Nanobody variants against a YhgA-like protein

The target is the putative transposase YhgA-like domain-containing protein from unclassified Candidatus Kentron.

Target sequence: MTDTSQPHDLFFKELTSRSERAGALLRERLPREIVKSFSSKPPEPVPGSFVEEQLREHLSDRLFKVETLGGRTAFLYVLIEHKSTPDGKVGWQLLRYMVEILKQWEEDNPDWKRLPAIVPFVFYHGAREWKIPNEFLYLVDAEEGWENYLLNFRFPVLDLGTIPDEQLSRDRRLRPWLVAMKYATSTAALKFRYHLG

Starting nanobody, numbered sequentially along the chain: QVQLQESGGGLVQAGGSLRLSCTTSGFLSDRDKISWFRQAPGEEREFVGAILIASDYTDYADSVKGRFTISRDNAKNTFYLQMNSLKTEDTAVYYCARGKYYGYRGSGSVWGQGTQVTVSS

The two are predicted to dock like this:
Amino acid sequence: MTDTSQPHDLFFKELTSRSERAGALLRERLPREIVKSFSSKPPEPVPGSFVEEQLREHLSDRLFKVETLGGRTAFLYVLIEHKSTPDGKVGWQLLRYMVEILKQWEEDNPDWKRLPAIVPFVFYHGAREWKIPNEFLYLVDAEEGWENYLLNFRFPVLDLGTIPDEQLSRDRRLRPWLVAMKYATSTAALKFRYHLG
Amino acid sequence: QVQLQESGGGLVQAGGSLRLSCTTSGFLSDRDKISWFRQAPGEEREFVGAILIASDYTDYADSVKGRFTISRDNAKNTFYLQMNSLKTEDTAVYYCARGKYYGYRGSGSVWGQGTQVTVSS
């Protein structure tokens, strides 16, 4: 029964199960202006009871806690997009789960004074190139000039299909995993491993 | 600041093809799109399709999907609407417009003057 789930979801969970691979992925693929603030401490997977329950049915995601050089805690929310084509509504999905993360954080920190930063990140391995805007504002039916008053955020997208195999990672421990993710749509590799049609 | 001019309209028989051009001058930003609209006499202006400046992502109205294609030639600052398998219902004045990729499909901040397309049976 669990073997009928998305094979890429299970594979990504294994890929990120080691802090070394998760750390290499996040440091190489998040925007430089975010990564430059990370401490040397590896990203810590967050026990995901609320996020894991919400996402178990359809998408594999991971939540990481990172410590910044300024002594702050931030969260990195990674969404696996396994559709064969880019999902134009992914920004809405990201927002919904970022709110759930904040709600849980508020429950765990009832005397909070500031909310934690959450950086969303989309891991995309579909067949068609991701050409839709990686910005929430794309979904908003707004007048020109309203931008500064609207809810908006950008989200990095890693589109594996656009990256040559030798450039998927500089980390030799991570690169084979990303190669496998990129080509895991191979019928033989996934069907035998996960009993998919 | 951006200016748009359509061309390429004309008379064509049903089943035929026609390519419209939208020549642009001035600046187009990464949040801009170029859209095609059409308006038949007595009807409201109808969205036909759009192309996003940053990525060339295209979107089409259901009534023209599979028959119409938007493309661009950056060297000529020109956007094209290739119309195939034309029907008499496609008869309209066709407009190109610049808008933002956020916002209602029917909105545009700068419009061209339009070019007439007539499809005869």

All structures and binding outcomes here come from computed predictions, not measurements.

1. Tyr102Ile, in the binder's CDR3, gives a mutant that the model finds far less likely to bind than the starting design. The tyrosine lies against target Leu137, Ala142 and Glu147 and hydrogen-bonds to that glutamate. Isoleucine has neither the ring nor the hydroxyl, which may explain the loss, although the mutant cannot be placed reliably on the target. The starting design remains the incumbent, the best design so far.

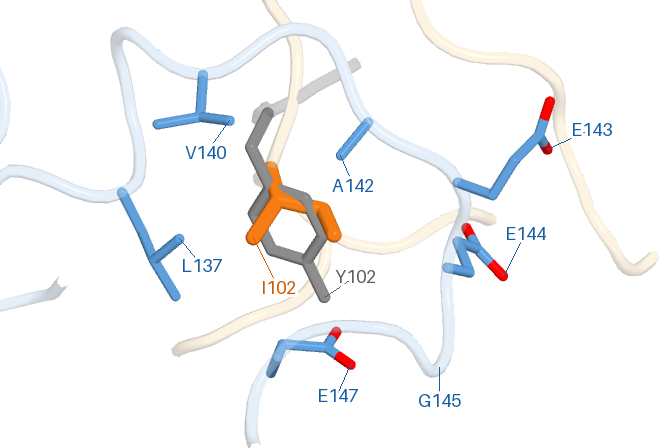
Tyr102Ile near target Leu137, Ala142 and Glu147, with the old side chain in gray, the new one in orange and target residues in blue. Dashes in these pictures mark polar contacts in a single prediction; a bond that most other predictions lack is treated as absent in the text.

2. Gly103Thr, also in CDR3, leaves the predicted chance of binding about the same. Glycine's backbone hydrogen bond with target Val140 gives way to a bond from threonine to the backbone of target Ala142. Binder Leu52 gains contact with target Tyr138, while binder Tyr102 meets target Glu144 and bonds to the Gly145 backbone. Binder Ser109, however, loses its hydrogen bond to Glu144. Gains and losses seem to cancel, and the edit is not kept.

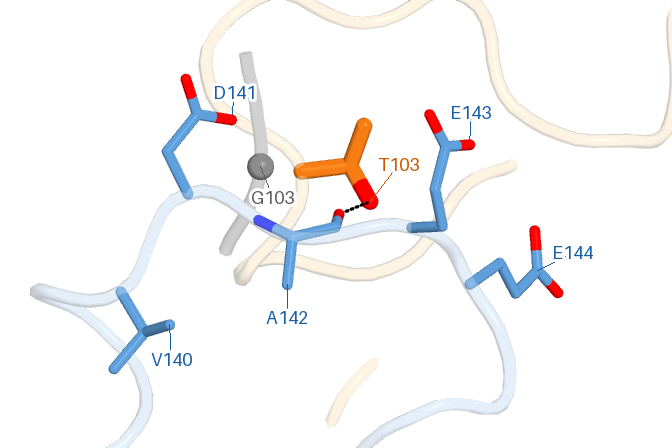
Gly103Thr beside the target stretch from Val140 to Glu144.

3. With Ser55Thr in CDR2, the mutant is about as likely to bind as the incumbent, by the model. Both residues rest against target Lys131 and hydrogen-bond to its backbone. The shared hydroxyl probably does the same job in each, with no evident benefit from the extra methyl group. Serine stays.

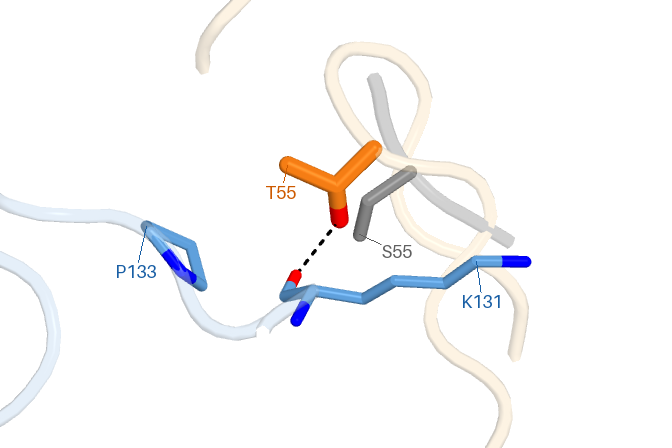
Ser55Thr with target Lys131 and Pro133.

4. Arg31Val, in CDR1, makes binding less likely in the model. Arginine forms a salt bridge with target Glu135, though it also sits near the positive charge of target Arg154. A short, neutral valine would remove both attraction and repulsion, so the result suggests that the attraction matters more. There is no dependable structure of the mutant complex to check this against, and arginine is retained.

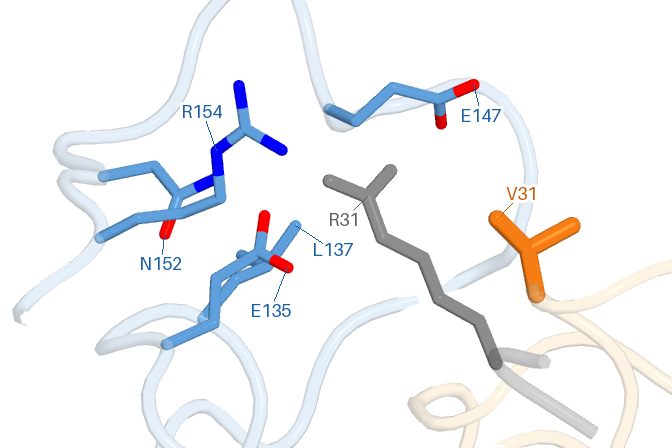
Arg31Val near target Glu135, Leu137 and Arg154.

5. The CDR3 edit Lys100His is predicted to make binding far less likely. Lysine lies against target Glu144, where a long, flexible, positive side chain suits the acidic surroundings. Histidine is shorter, stiffer and mostly uncharged at neutral pH. Any of these differences could matter, but the mutant's placement is too uncertain to tell. The incumbent stands.

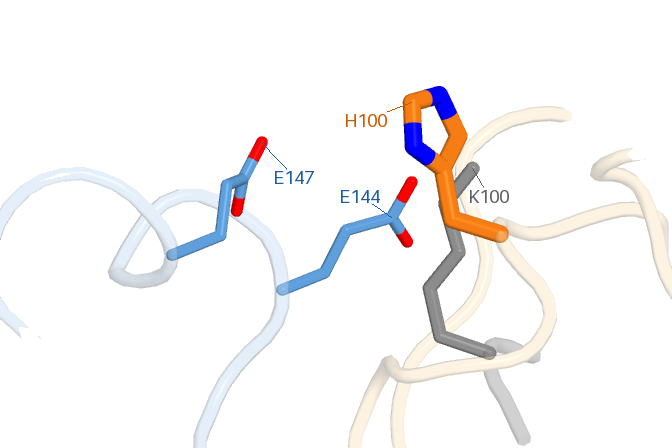
Lys100His with target Glu144 and Glu147.

6. Tyr57Leu, in CDR2, yields a mutant that is more likely to bind, by the model. Tyrosine contacts target Lys131 and Ile132, whereas leucine keeps only Lys131. A compact aliphatic group may sit more comfortably along the hydrocarbon part of the lysine, but the contacts alone do not explain the gain. This mutant becomes the incumbent.

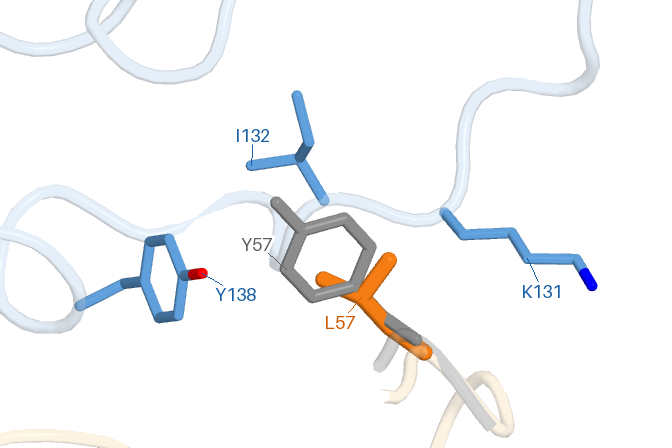
Tyr57Leu beside target Lys131, Ile132 and Tyr138.

7. Adding Gly103Leu makes the design far less likely to bind, according to the model. The incumbent's glycine pairs backbone to backbone with target Val140, and no trustworthy arrangement emerges for the mutant. Since threonine is tolerated here, simply having a side chain is unlikely to be the problem. Leucine's branched, wholly nonpolar bulk may fit poorly against this acidic target loop. The edit is dropped.

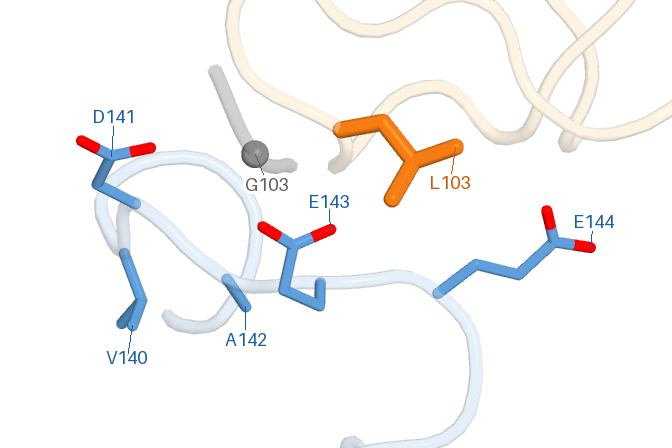
Gly103Leu and the target loop spanning Val140 to Glu144.

8. Ser55Phe lowers the modelled likelihood of binding. The ring spreads over target Lys131, Ile132 and Pro133, but serine's hydrogen bond to the Lys131 backbone disappears. Taken with the neutral result for threonine, this suggests that the bond is worth more than broader nonpolar contact. The incumbent keeps its serine.

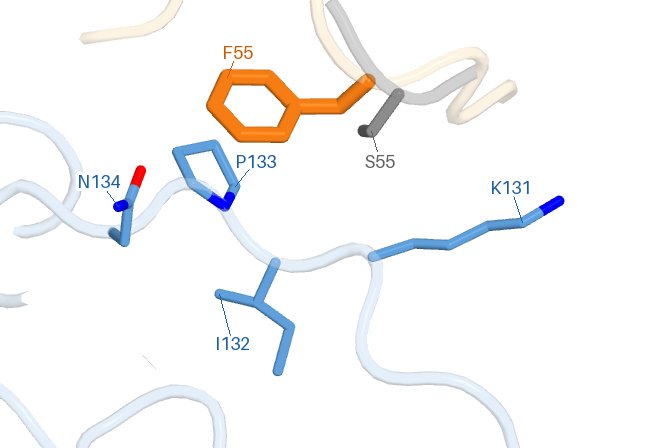
Ser55Phe alongside target Lys131, Ile132 and Pro133.

9. The model rates the Ala54Val mutant, edited in CDR2, as more likely to bind. Alanine has no consistent contact with the target, and valine only grazes target Pro133. The larger side chain might fill a little space at the rim or steady the binder's loop, though so light a touch is thin evidence for either idea. Val54 joins Leu57 in the new incumbent.

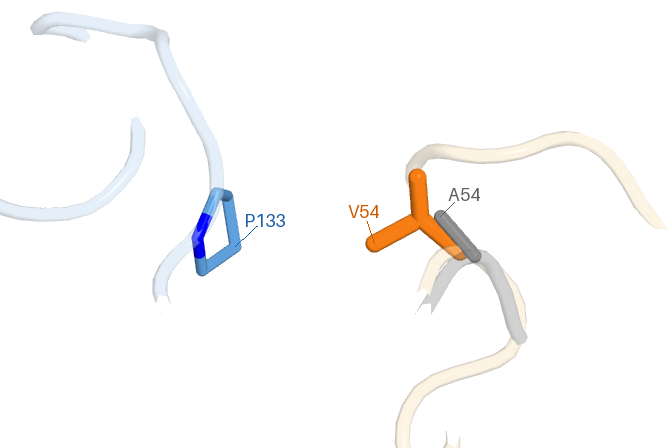
Ala54Val next to target Pro133.

10. Leu57His produces a mutant less likely to bind than the incumbent, by the model. Histidine contacts target Lys131 just as leucine does, so no lost partner accounts for the difference. Leucine now ranks above both tyrosine and histidine, which hints that this position prefers an aliphatic side chain to a ring bearing polar atoms. Leucine is kept.

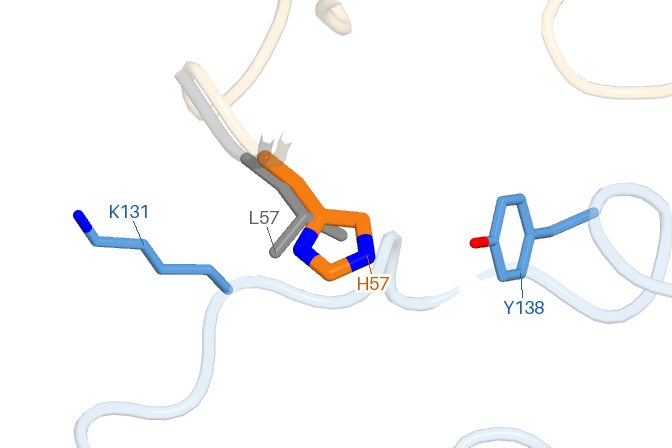
Leu57His with target Lys131 and Tyr138.

11. Gly103Gln raises the predicted likelihood of binding. The backbone hydrogen bond to target Val140 is gone, and glutamine only brushes the target loop from Val140 to Glu144. Elsewhere, binder Arg31, Leu52 and Tyr102 gain contact with target Leu137, Tyr138 and Glu144, respectively, while binder Ser109 loses its bond to Glu144. A flexible, polar side chain may let the interface settle in a way that leucine cannot. Threonine causes several of the same shifts without benefit, however, so the explanation is incomplete. Gln103 is carried forward with Val54 and Leu57.

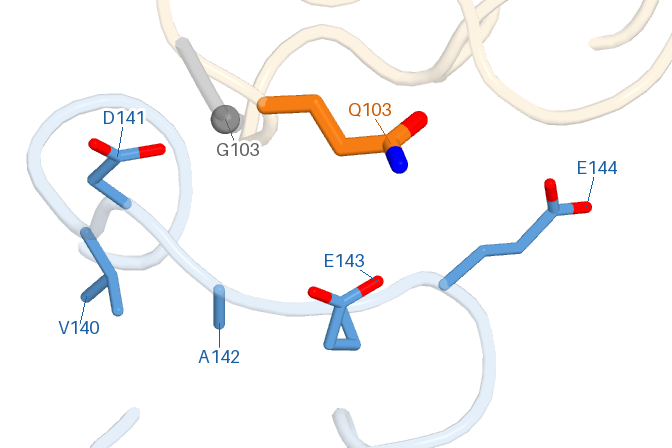
Gly103Gln by target Val140, Asp141, Ala142, Glu143 and Glu144.

12. With Ser55Glu, binding becomes far less likely in the model. Glutamate still lies against target Lys131, but it loses the backbone hydrogen bond and forms no salt bridge in return. Binder Leu57 also loses contact with Lys131. New contacts from binder Tyr101 to target Leu137 and from binder Gln103 to target Glu144 do not compensate. Unlike a hydroxyl, a carboxylate cannot donate a hydrogen bond, and its charge may be costly so near the target backbone. The edit is discarded.

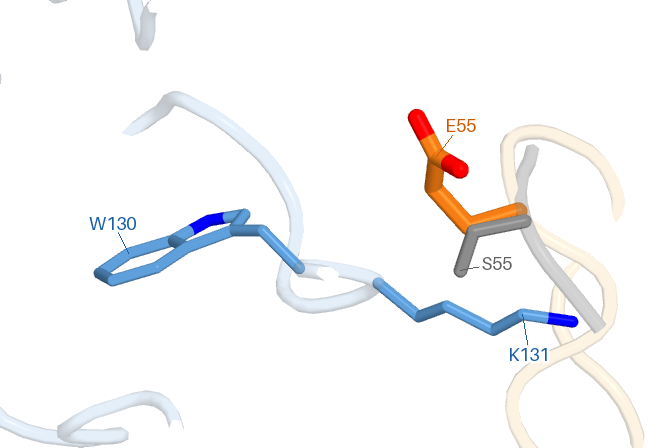
Ser55Glu near target Trp130 and Lys131.

13. Tyr102Leu leaves the mutant far less likely to bind, by the model. In the incumbent, tyrosine contacts target Leu137, Ala142, Glu144 and Glu147, and hydrogen-bonds to Glu147 and the backbones of Ala142 and Gly145. Leucine keeps the Ala142 bond and much of the packing, even reaching target Val140 and Leu150. It gives up the Glu144 contact and the bonds to Gly145 and Glu147. Since isoleucine also fares badly, hydrophobic bulk alone seems unable to replace the ring and its hydroxyl. Tyrosine stays.

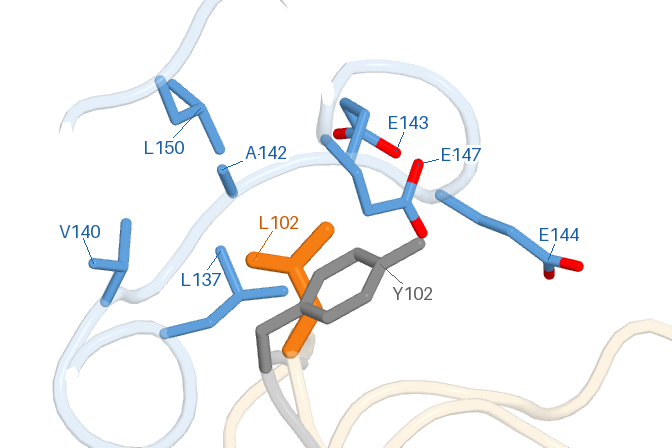
Tyr102Leu among target Leu137, Val140, Ala142, Glu147 and Leu150.

14. The Arg31Tyr mutant is predicted to be less likely to bind. Tyrosine preserves the contact with target Leu137 and lies against target Glu135, but offers that glutamate a hydrogen bond in place of a salt bridge. Binder Tyr101 loses its own bond to Glu135 while gaining contact with Leu137, and binder Leu57 reaches target Tyr138. As with valine, removing the positive charge is a plausible cause. The incumbent is unchanged.

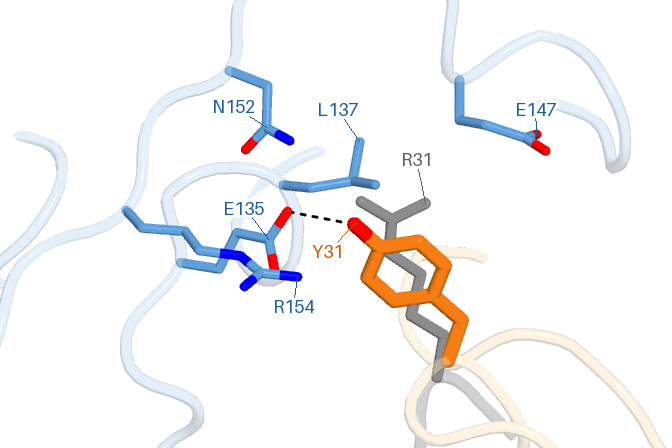
Arg31Tyr beside target Glu135, Leu137 and Arg154.

15. Tyr104Pro, in CDR3, sharply reduces the modelled likelihood of binding. Both residues touch target Asp141, but only tyrosine hydrogen-bonds to it through its backbone. Proline has no amide hydrogen to donate and restricts the shape of the loop, either of which could explain the drop. Binder Leu52 also parts from target Tyr138, and binder Tyr102 loses its bond to target Gly145, although binder Ser109 regains its bond to target Glu144. The edit is not adopted.

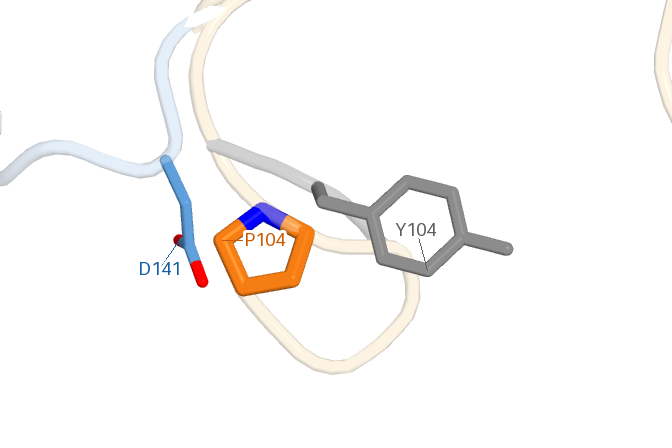
Tyr104Pro with target Asp141.

The best design overall is the mutant from paragraph 11, which carries Ala54Val, Tyr57Leu and Gly103Gln. By the model it is far more likely to bind than the starting design, and its interface is predicted with moderate confidence.

Final sequence: QVQLQESGGGLVQAGGSLRLSCTTSGFLSDRDKISWFRQAPGEEREFVGAILIVSDLTDYADSVKGRFTISRDNAKNTFYLQMNSLKTEDTAVYYCARGKYYQYRGSGSVWGQGTQVTVSS

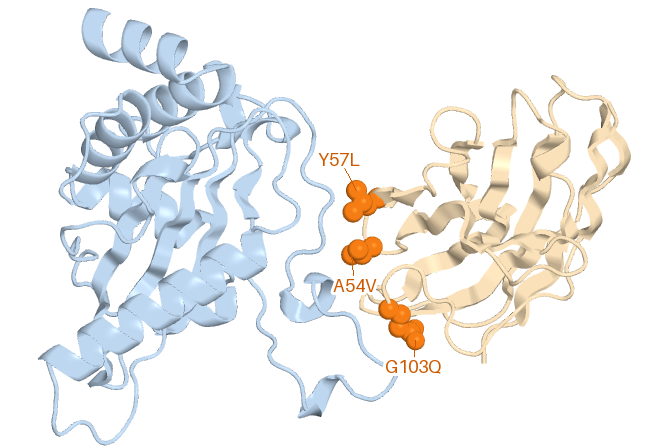
The whole final complex, with the target in pale blue, the binder in pale orange and the side chains changed by Ala54Val, Tyr57Leu and Gly103Gln as orange spheres.

The predictions favor a binder whose CDR3 meets the target's acidic stretch from Glu135 to Glu147 with hydrogen bonds and positive charge. Binder position 102 does best with tyrosine, which combines packing with polar bonds. Position 104 appears to need a backbone able to donate a hydrogen bond to target Asp141, and lysine is preferred to histidine at 100, beside target Glu144. Binder Arg98 forms a salt bridge with that same glutamate, and binder Leu52 and Tyr101 cover target Pro133 and Tyr138, but no edit tests these three positions.

Outside CDR3, the model favors arginine at binder position 31, opposite target Glu135, and a small hydroxyl side chain at 55 for the backbone of target Lys131. It also rewards valine at 54 and leucine at 57. These residues, like the flexible, polar glutamine favored at 103, make only limited contact, so the extent of contact is a poor guide by itself.

The predictions argue against aliphatic replacements at binder position 102, leucine at 103, proline at 104, histidine at 57 or 100, neutral residues at 31, and bulky or acidic residues at 55. Against this target, extra packing appears to be a poor trade for the side-chain hydrogen bonds of binder Ser55 and Tyr102.